The target was a DUF3892 domain-containing protein.

Target sequence: MTDKWADYLISAVKYNEKKYHIIKVRSHEDIGDKVGPSFEESRKTVVSNLKKGKTYCTIIMKEKWTKGAPIKIVQINGKEFIKTYSNNKEEDNLGELQEL

Starting minibinder sequence: MRRRLERILRKLEKLLRSKLPKRIKRRIFRRLKRRGKRIVRRGKRIVRRLKRIEAKAGDEERRKLRPVTSSLATLPDEIEDIIDQMQIDLYNNQ

A model of the two together, with the target as the first chain:
Amino acid sequence: MTDKWADYLISAVKYNEKKYHIIKVRSHEDIGDKVGPSFEESRKTVVSNLKKGKTYCTIIMKEKWTKGAPIKIVQINGKEFIKTYSNNKEEDNLGELQEL
Amino acid sequence: MRRRLERILRKLEKLLRSKLPKRIKRRIFRRLKRRGKRIVRRGKRIVRRLKRIEAKAGDEERRKLRPVTSSLATLPDEIEDIIDQMQIDLYNNQ
């Protein structure tokens, strides 16, 4: 028996060349008892889903999928960023994920 | 669609590395950006059509289709975002 970690799970990320802006992610549906099949989502889609109240967290593959951290929108100087940890840096940051 | 967008991105990259005057670079960039965004919009229309097909499917079939349609929907957004980031770099650093 397992509870869902979030509505969607992110396992990998592609940043822009300078690594401050997310271009796209690898997402999964959280089925509750397992991690769903992967699919790609743009930054725009993730932000839209978060604004609609959907939840995201990161996941990390070790010997099995392990729960990472919740993802939230952080506003800094009127700009929106998606982060697993709140800080004052004007950048997206989903922590240590596989890079696409 | 992907090949045409990649060709535009290559032209934009070459333009940004060129030694042309900044004013000329910005003018050419705007023309290439406009062409790229037109192709992106065309791609978005195709994706919307595919999403309508997905929406008409039953719940189980929709679940199977969503990873494919979502991944396809990502391409126009990805390219548009890359072009927008190039524009920011061009206007803020030059």

All structures and outcomes described here were predicted by computation, and none was measured.

According to the prediction, replacing binder Asp81 with Tyr made the binder far worse at holding the target. Asp81, in helix 3, had hydrogen-bonded to target His21 and rested against Ile23, whereas the mutant could not be placed reliably. The larger ring may not have fitted with the helix as it stood. The starting design remained the reference.

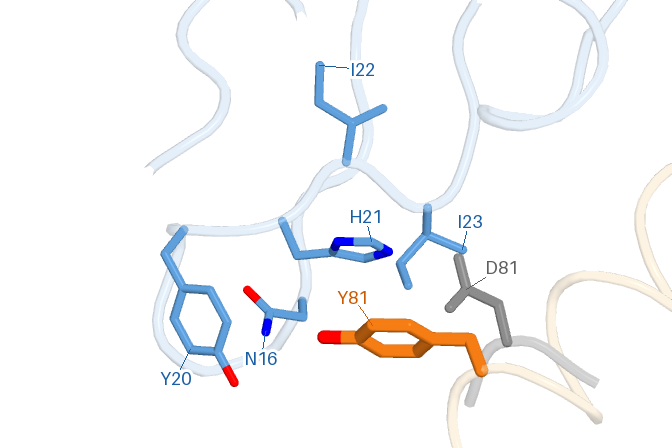
Asp81 to Tyr overlaid on the reference pose, with the old side chain gray, the new one orange and target residues, including Tyr20, His21 and Ile23, blue. Each close-up shows one of several predicted models, with close polar atoms joined by dashes; only those that persist from model to model count as bonds in the text.

Per the model, Asp84 to Glu in helix 3 probably enhanced recognition of the target. Neither side chain touched the target steadily, suggesting an indirect effect. Binder Arg62 gained a salt bridge to target Glu29, and binder Arg63 and Asp77 settled against target Ile31 and Lys44, respectively. Meanwhile, binder Thr74 lost its contact with target Lys24 and its hydrogen bond to the Glu40 backbone, and binder Glu78 lost its salt bridge to target Lys14. This mutant became the reference.

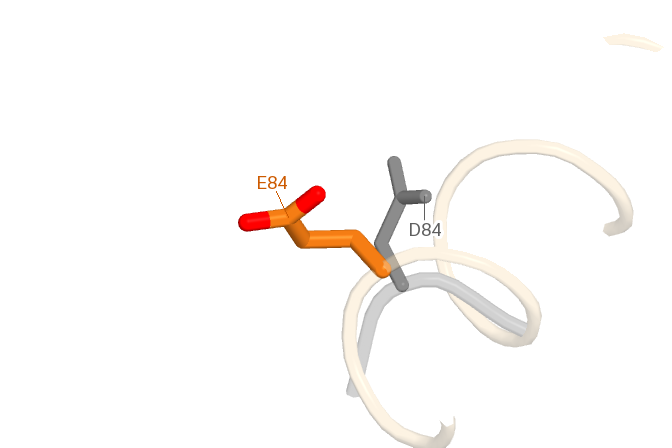
Asp84 to Glu, with no target residue close enough to draw.

The model indicated that Pro76 to Ala, also in helix 3, strengthened the interface. Position 76 made no lasting contact before or after. Nearby, binder Thr74 stopped packing against target Glu40 but regained Lys24 and hydrogen-bonded to the backbone of Glu40 and Ser42. Removing a proline may have regularized the helix and seated Thr74 better. Ala76 joined Glu84 in the reference.

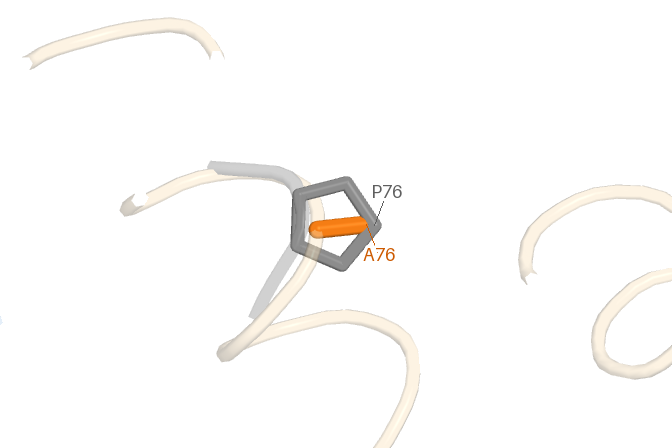
Pro76 to Ala, with no target residue in range.

Asp81 to Tyr, repeated on this new background, gave a complex predicted to bind far less tightly than the reference. Asp81 by now had no steady target contact, yet the mutant again lacked a dependable binding mode. This pointed to trouble accommodating the ring more than to loss of the aspartate. The replacement was discarded.

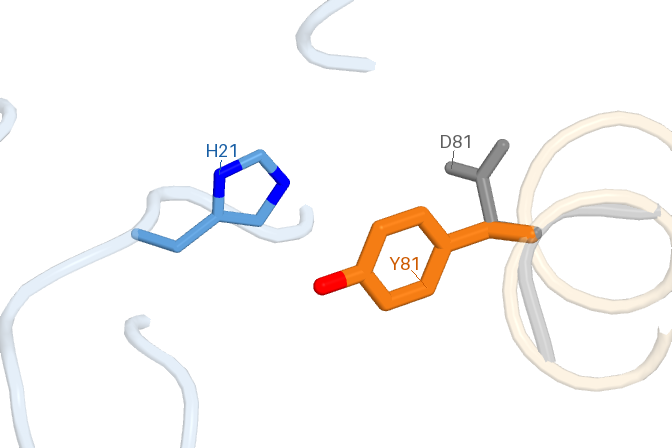
Asp81 to Tyr overlaid on the reference pose, beside target His21.

In the mutant Lys14 to Arg, predicted target binding was preserved. This position in binder helix 1 did not engage the target steadily with either basic residue, and the reference was unchanged.

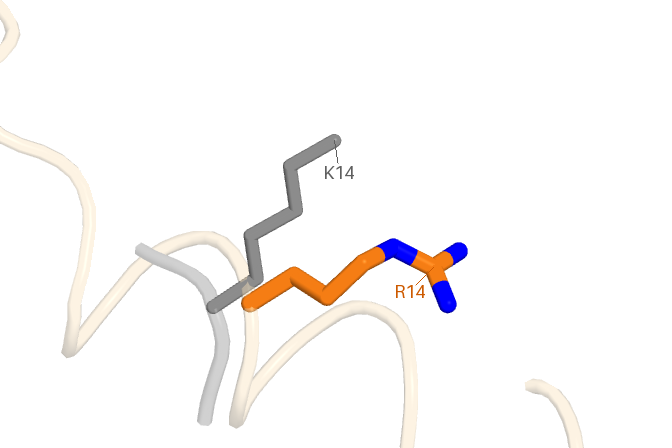
Binder Lys14 to Arg, with no target residue nearby.

When Arg63 to Asn was introduced in helix 3, the model showed looser binding. Arg63 had formed a salt bridge with target Glu29 and lain against Ile31 and Pro37, while the shorter, neutral Asn only grazed Pro37. Binder Arg66 took up a salt bridge to Glu29, but binder Pro67 lost contact with target Phe39. Both length and charge appeared useful, and Arg63 was kept.

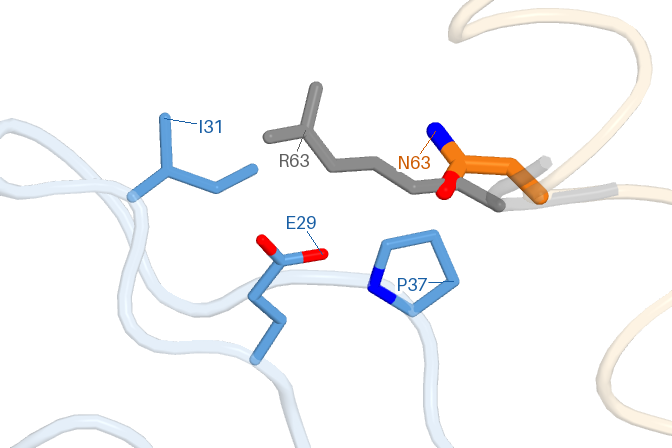
Arg63 to Asn, with target Glu29, Ile31 and Pro37.

According to the prediction, Glu78 to Thr made the binder worse at holding the target. Glu78, in helix 3, had packed against target Ile23 and formed a salt bridge with Lys24. Thr, short and uncharged, lost the bridge and scarcely reached Ile23, which plausibly explained the decline. The reference stood.

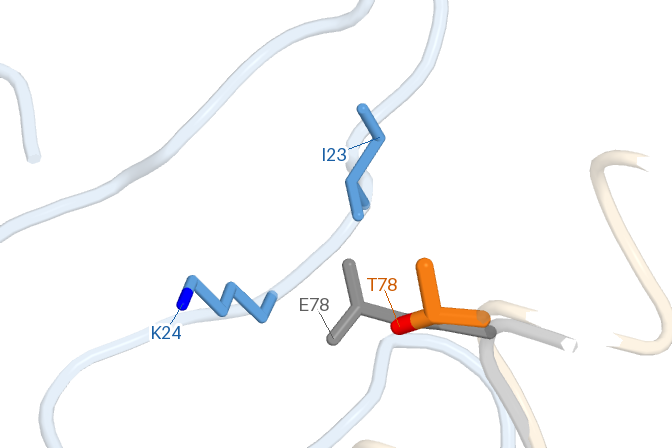
Glu78 to Thr, with target Ile23 and Lys24.

Per the model, Arg17 to Tyr in helix 1 probably left recognition of the target intact. Both side chains merely brushed target Glu17, so the positive charge seemed to contribute little. The replacement was not adopted.

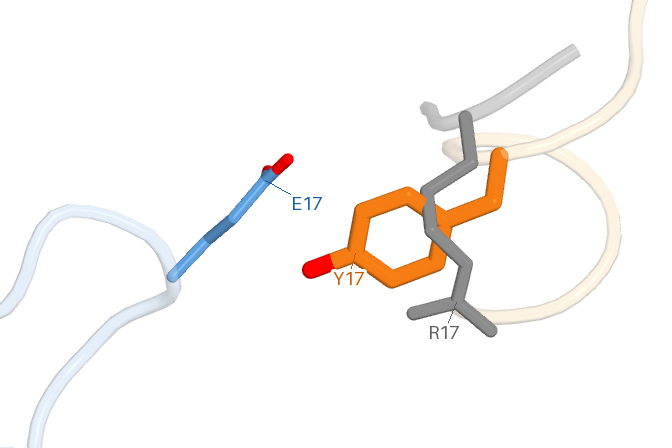
Binder Arg17 to Tyr, with target Glu17.

The model indicated that Thr74 to Gln greatly weakened the interface. Gln still packed against target Lys24, Glu41 and Ser42, and added Glu40, but the hydrogen bonds to the Glu40 and Ser42 backbone disappeared. So did the salt bridge from binder Glu78 to target Lys24. The short hydroxyl-bearing side chain apparently matched this target strand in a way the longer amide could not, and Thr74 stayed.

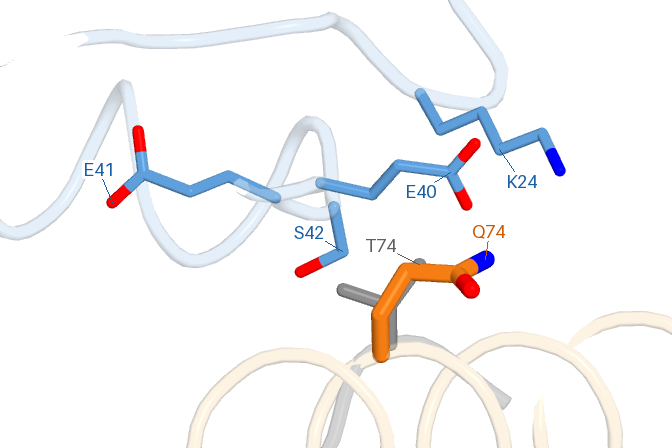
Thr74 to Gln, with target Lys24, Glu40, Glu41 and Ser42.

The mutant combining Asp81 to Tyr with Ile88 to Pro, both in helix 3, was predicted to bind more tightly than the reference. Neither original residue had a steady contact, nor did Pro88, but Tyr81 now lay against target His21 and Ile23, suitable partners for an aromatic ring. Because Tyr81 alone had fared far worse on the same background, Pro88 may have reshaped the end of the helix to accommodate it. Pro88 was not tested alone. Both replacements entered the reference.

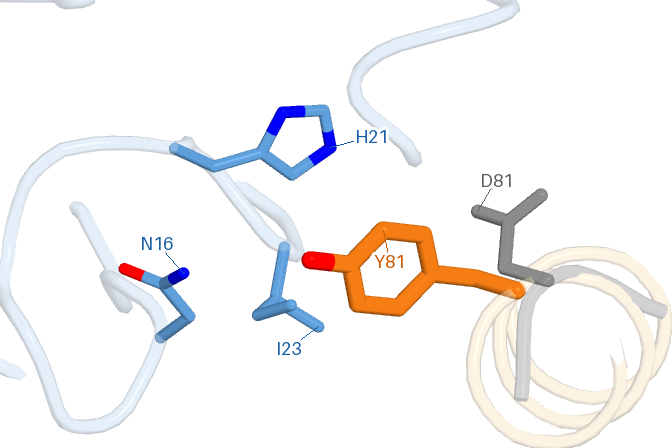
Asp81 to Tyr, with target Asn16, His21 and Ile23.

In the mutant Gln85 to Leu, computed target binding was preserved. Gln85, in helix 3, had only a marginal contact with target Tyr20, and Leu had no steady one, so little seemed to depend on it. Gln85 was retained.

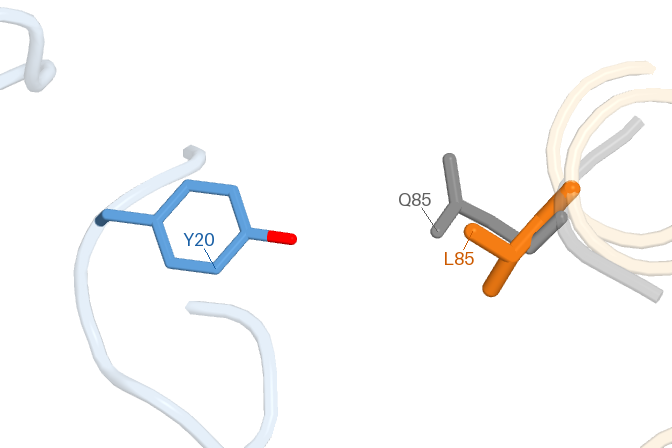
Gln85 to Leu, with target Tyr20.

When Glu78 to His and Gln85 to Leu were introduced together, the model showed looser binding. His78 kept contact with target Ile23 but lost the packing and salt bridge with Lys24, while Leu85 again made no lasting contact. Since Leu85 alone had been neutral, His78 was the likely cause. Neither was carried forward.

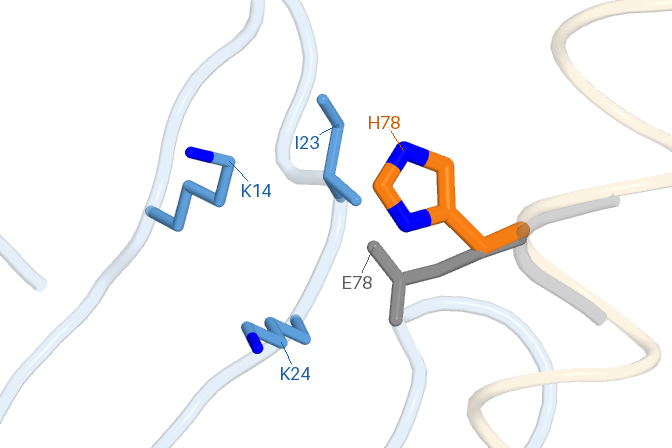
Glu78 to His, with target Lys14, Ile23 and Lys24.

According to the prediction, Glu78 to Leu made the binder far worse at holding the target. Leu likewise retained target Ile23 and lost Lys24, supporting a need for negative charge here. The contacts did not explain why the loss was larger than with Thr or His. Glu78 remained.

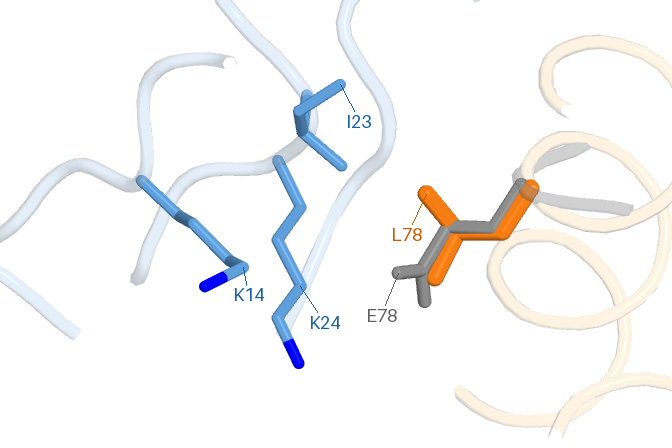
Glu78 to Leu, with target Lys14, Ile23 and Lys24.

Per the model, Asp77 to Phe probably impaired recognition of the target severely. Asp77, in helix 3, had hydrogen-bonded to target Ser42 and packed against Ser42 and Lys44. The mutant had no well-defined position on the target, perhaps because the bulky ring could neither fit this polar site nor supply the hydrogen bond. It was set aside.

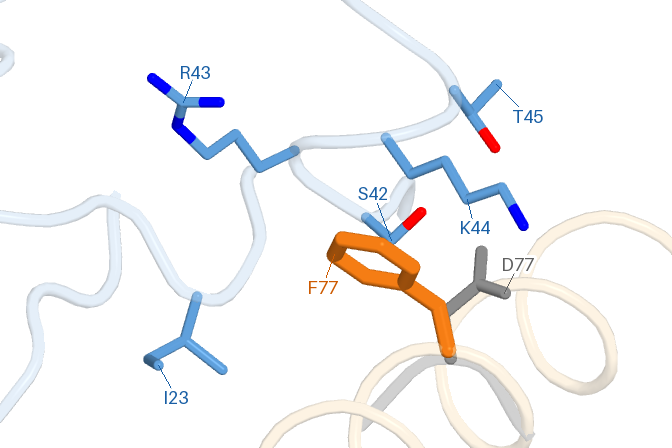
Asp77 to Phe overlaid on the reference pose, near target Ser42, Lys44 and Thr45.

The model indicated that Asp77 to Lys greatly weakened the interface. Again, no reliable arrangement emerged. A long, positive side chain would probably lose the bond to target Ser42 and repel target Lys44, so both replacements suggested a preference for a small acid. Asp77 was kept.

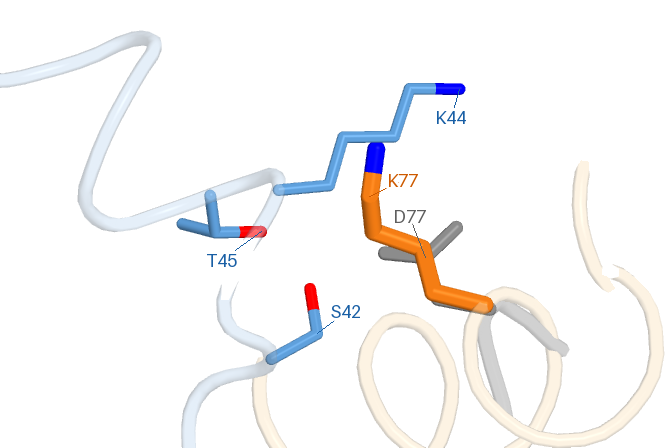
Asp77 to Lys overlaid on the reference pose, near target Ser42, Lys44 and Thr45.

The mutant combining Arg66 to Tyr with Thr74 to Arg was predicted to bind far less tightly than the reference. In helix 3, Arg66 had rested on target Phe39 and Thr74 had bonded to the target backbone, but the mutant could not be placed with confidence. Loss of the Thr74 hydrogen bonds was a plausible cause, given the Gln result, although the two replacements were not separated. The reference was unchanged.

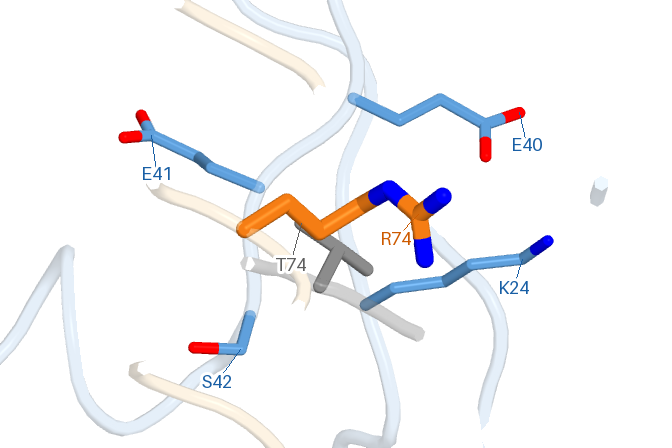
Thr74 to Arg, with target Lys24, Glu40, Glu41 and Ser42.

In the mutant Pro67 to Arg, predicted target binding was sharply diminished. Pro67, in helix 3, had sat against target Phe39, and the mutant's placement was uncertain. The compact, nonpolar proline probably suited that aromatic surface better than a long, charged chain, and it was retained.

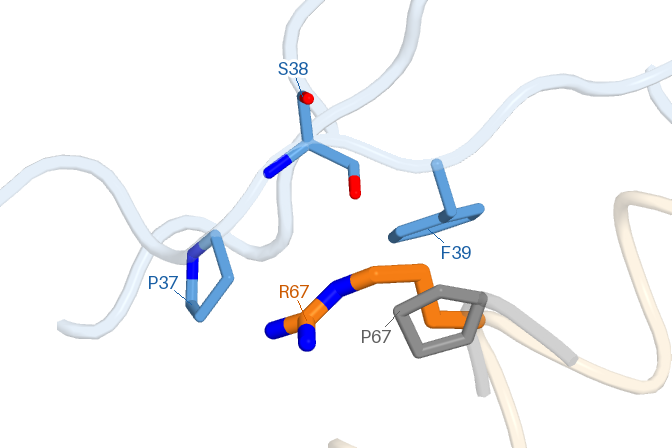
Pro67 to Arg overlaid on the reference pose, near target Pro37, Ser38 and Phe39.

The best design overall carried Pro76 to Ala, Asp81 to Tyr, Asp84 to Glu and Ile88 to Pro. It was predicted to bind far better than the starting design, and its interface was modelled with confidence.

Final sequence: MRRRLERILRKLEKLLRSKLPKRIKRRIFRRLKRRGKRIVRRGKRIVRRLKRIEAKAGDEERRKLRPVTSSLATLADEIEYIIEQMQPDLYNNQ

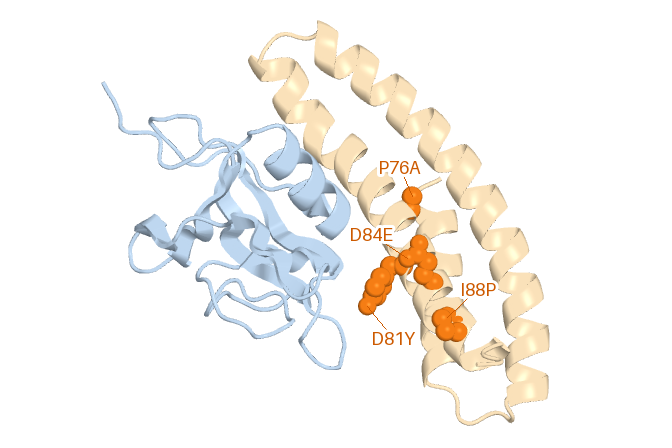
The final complex, with the target pale blue, the binder pale orange and side chains that differ from the start as orange spheres.

The predictions favored a binder that laid helix 3 across the target's strands. At the center, they favored Thr74 for bonding to the backbone of target Glu40 and Ser42, a small acid at binder position 77 beside target Ser42 and Lys44, and Glu78 for pairing with target Lys24. At one end, binder Arg62 and Arg63 supplied long, positive side chains for target Glu29, while binder Arg66, Ser70 and the compact Pro67 covered target Phe39. At the other, binder Tyr81 suited target His21 and Ile23, but was favored only together with Pro88. Binder Ala76 and Glu84 helped without steady contacts of their own, probably by adjusting how the helix sat.

The predictions argued against longer side chains at binder position 74, bulk or positive charge at 67 or 77, loss of the acid at 78, and a short, neutral residue at 63. The replacements tried at binder positions 14, 17 and 85 made little difference.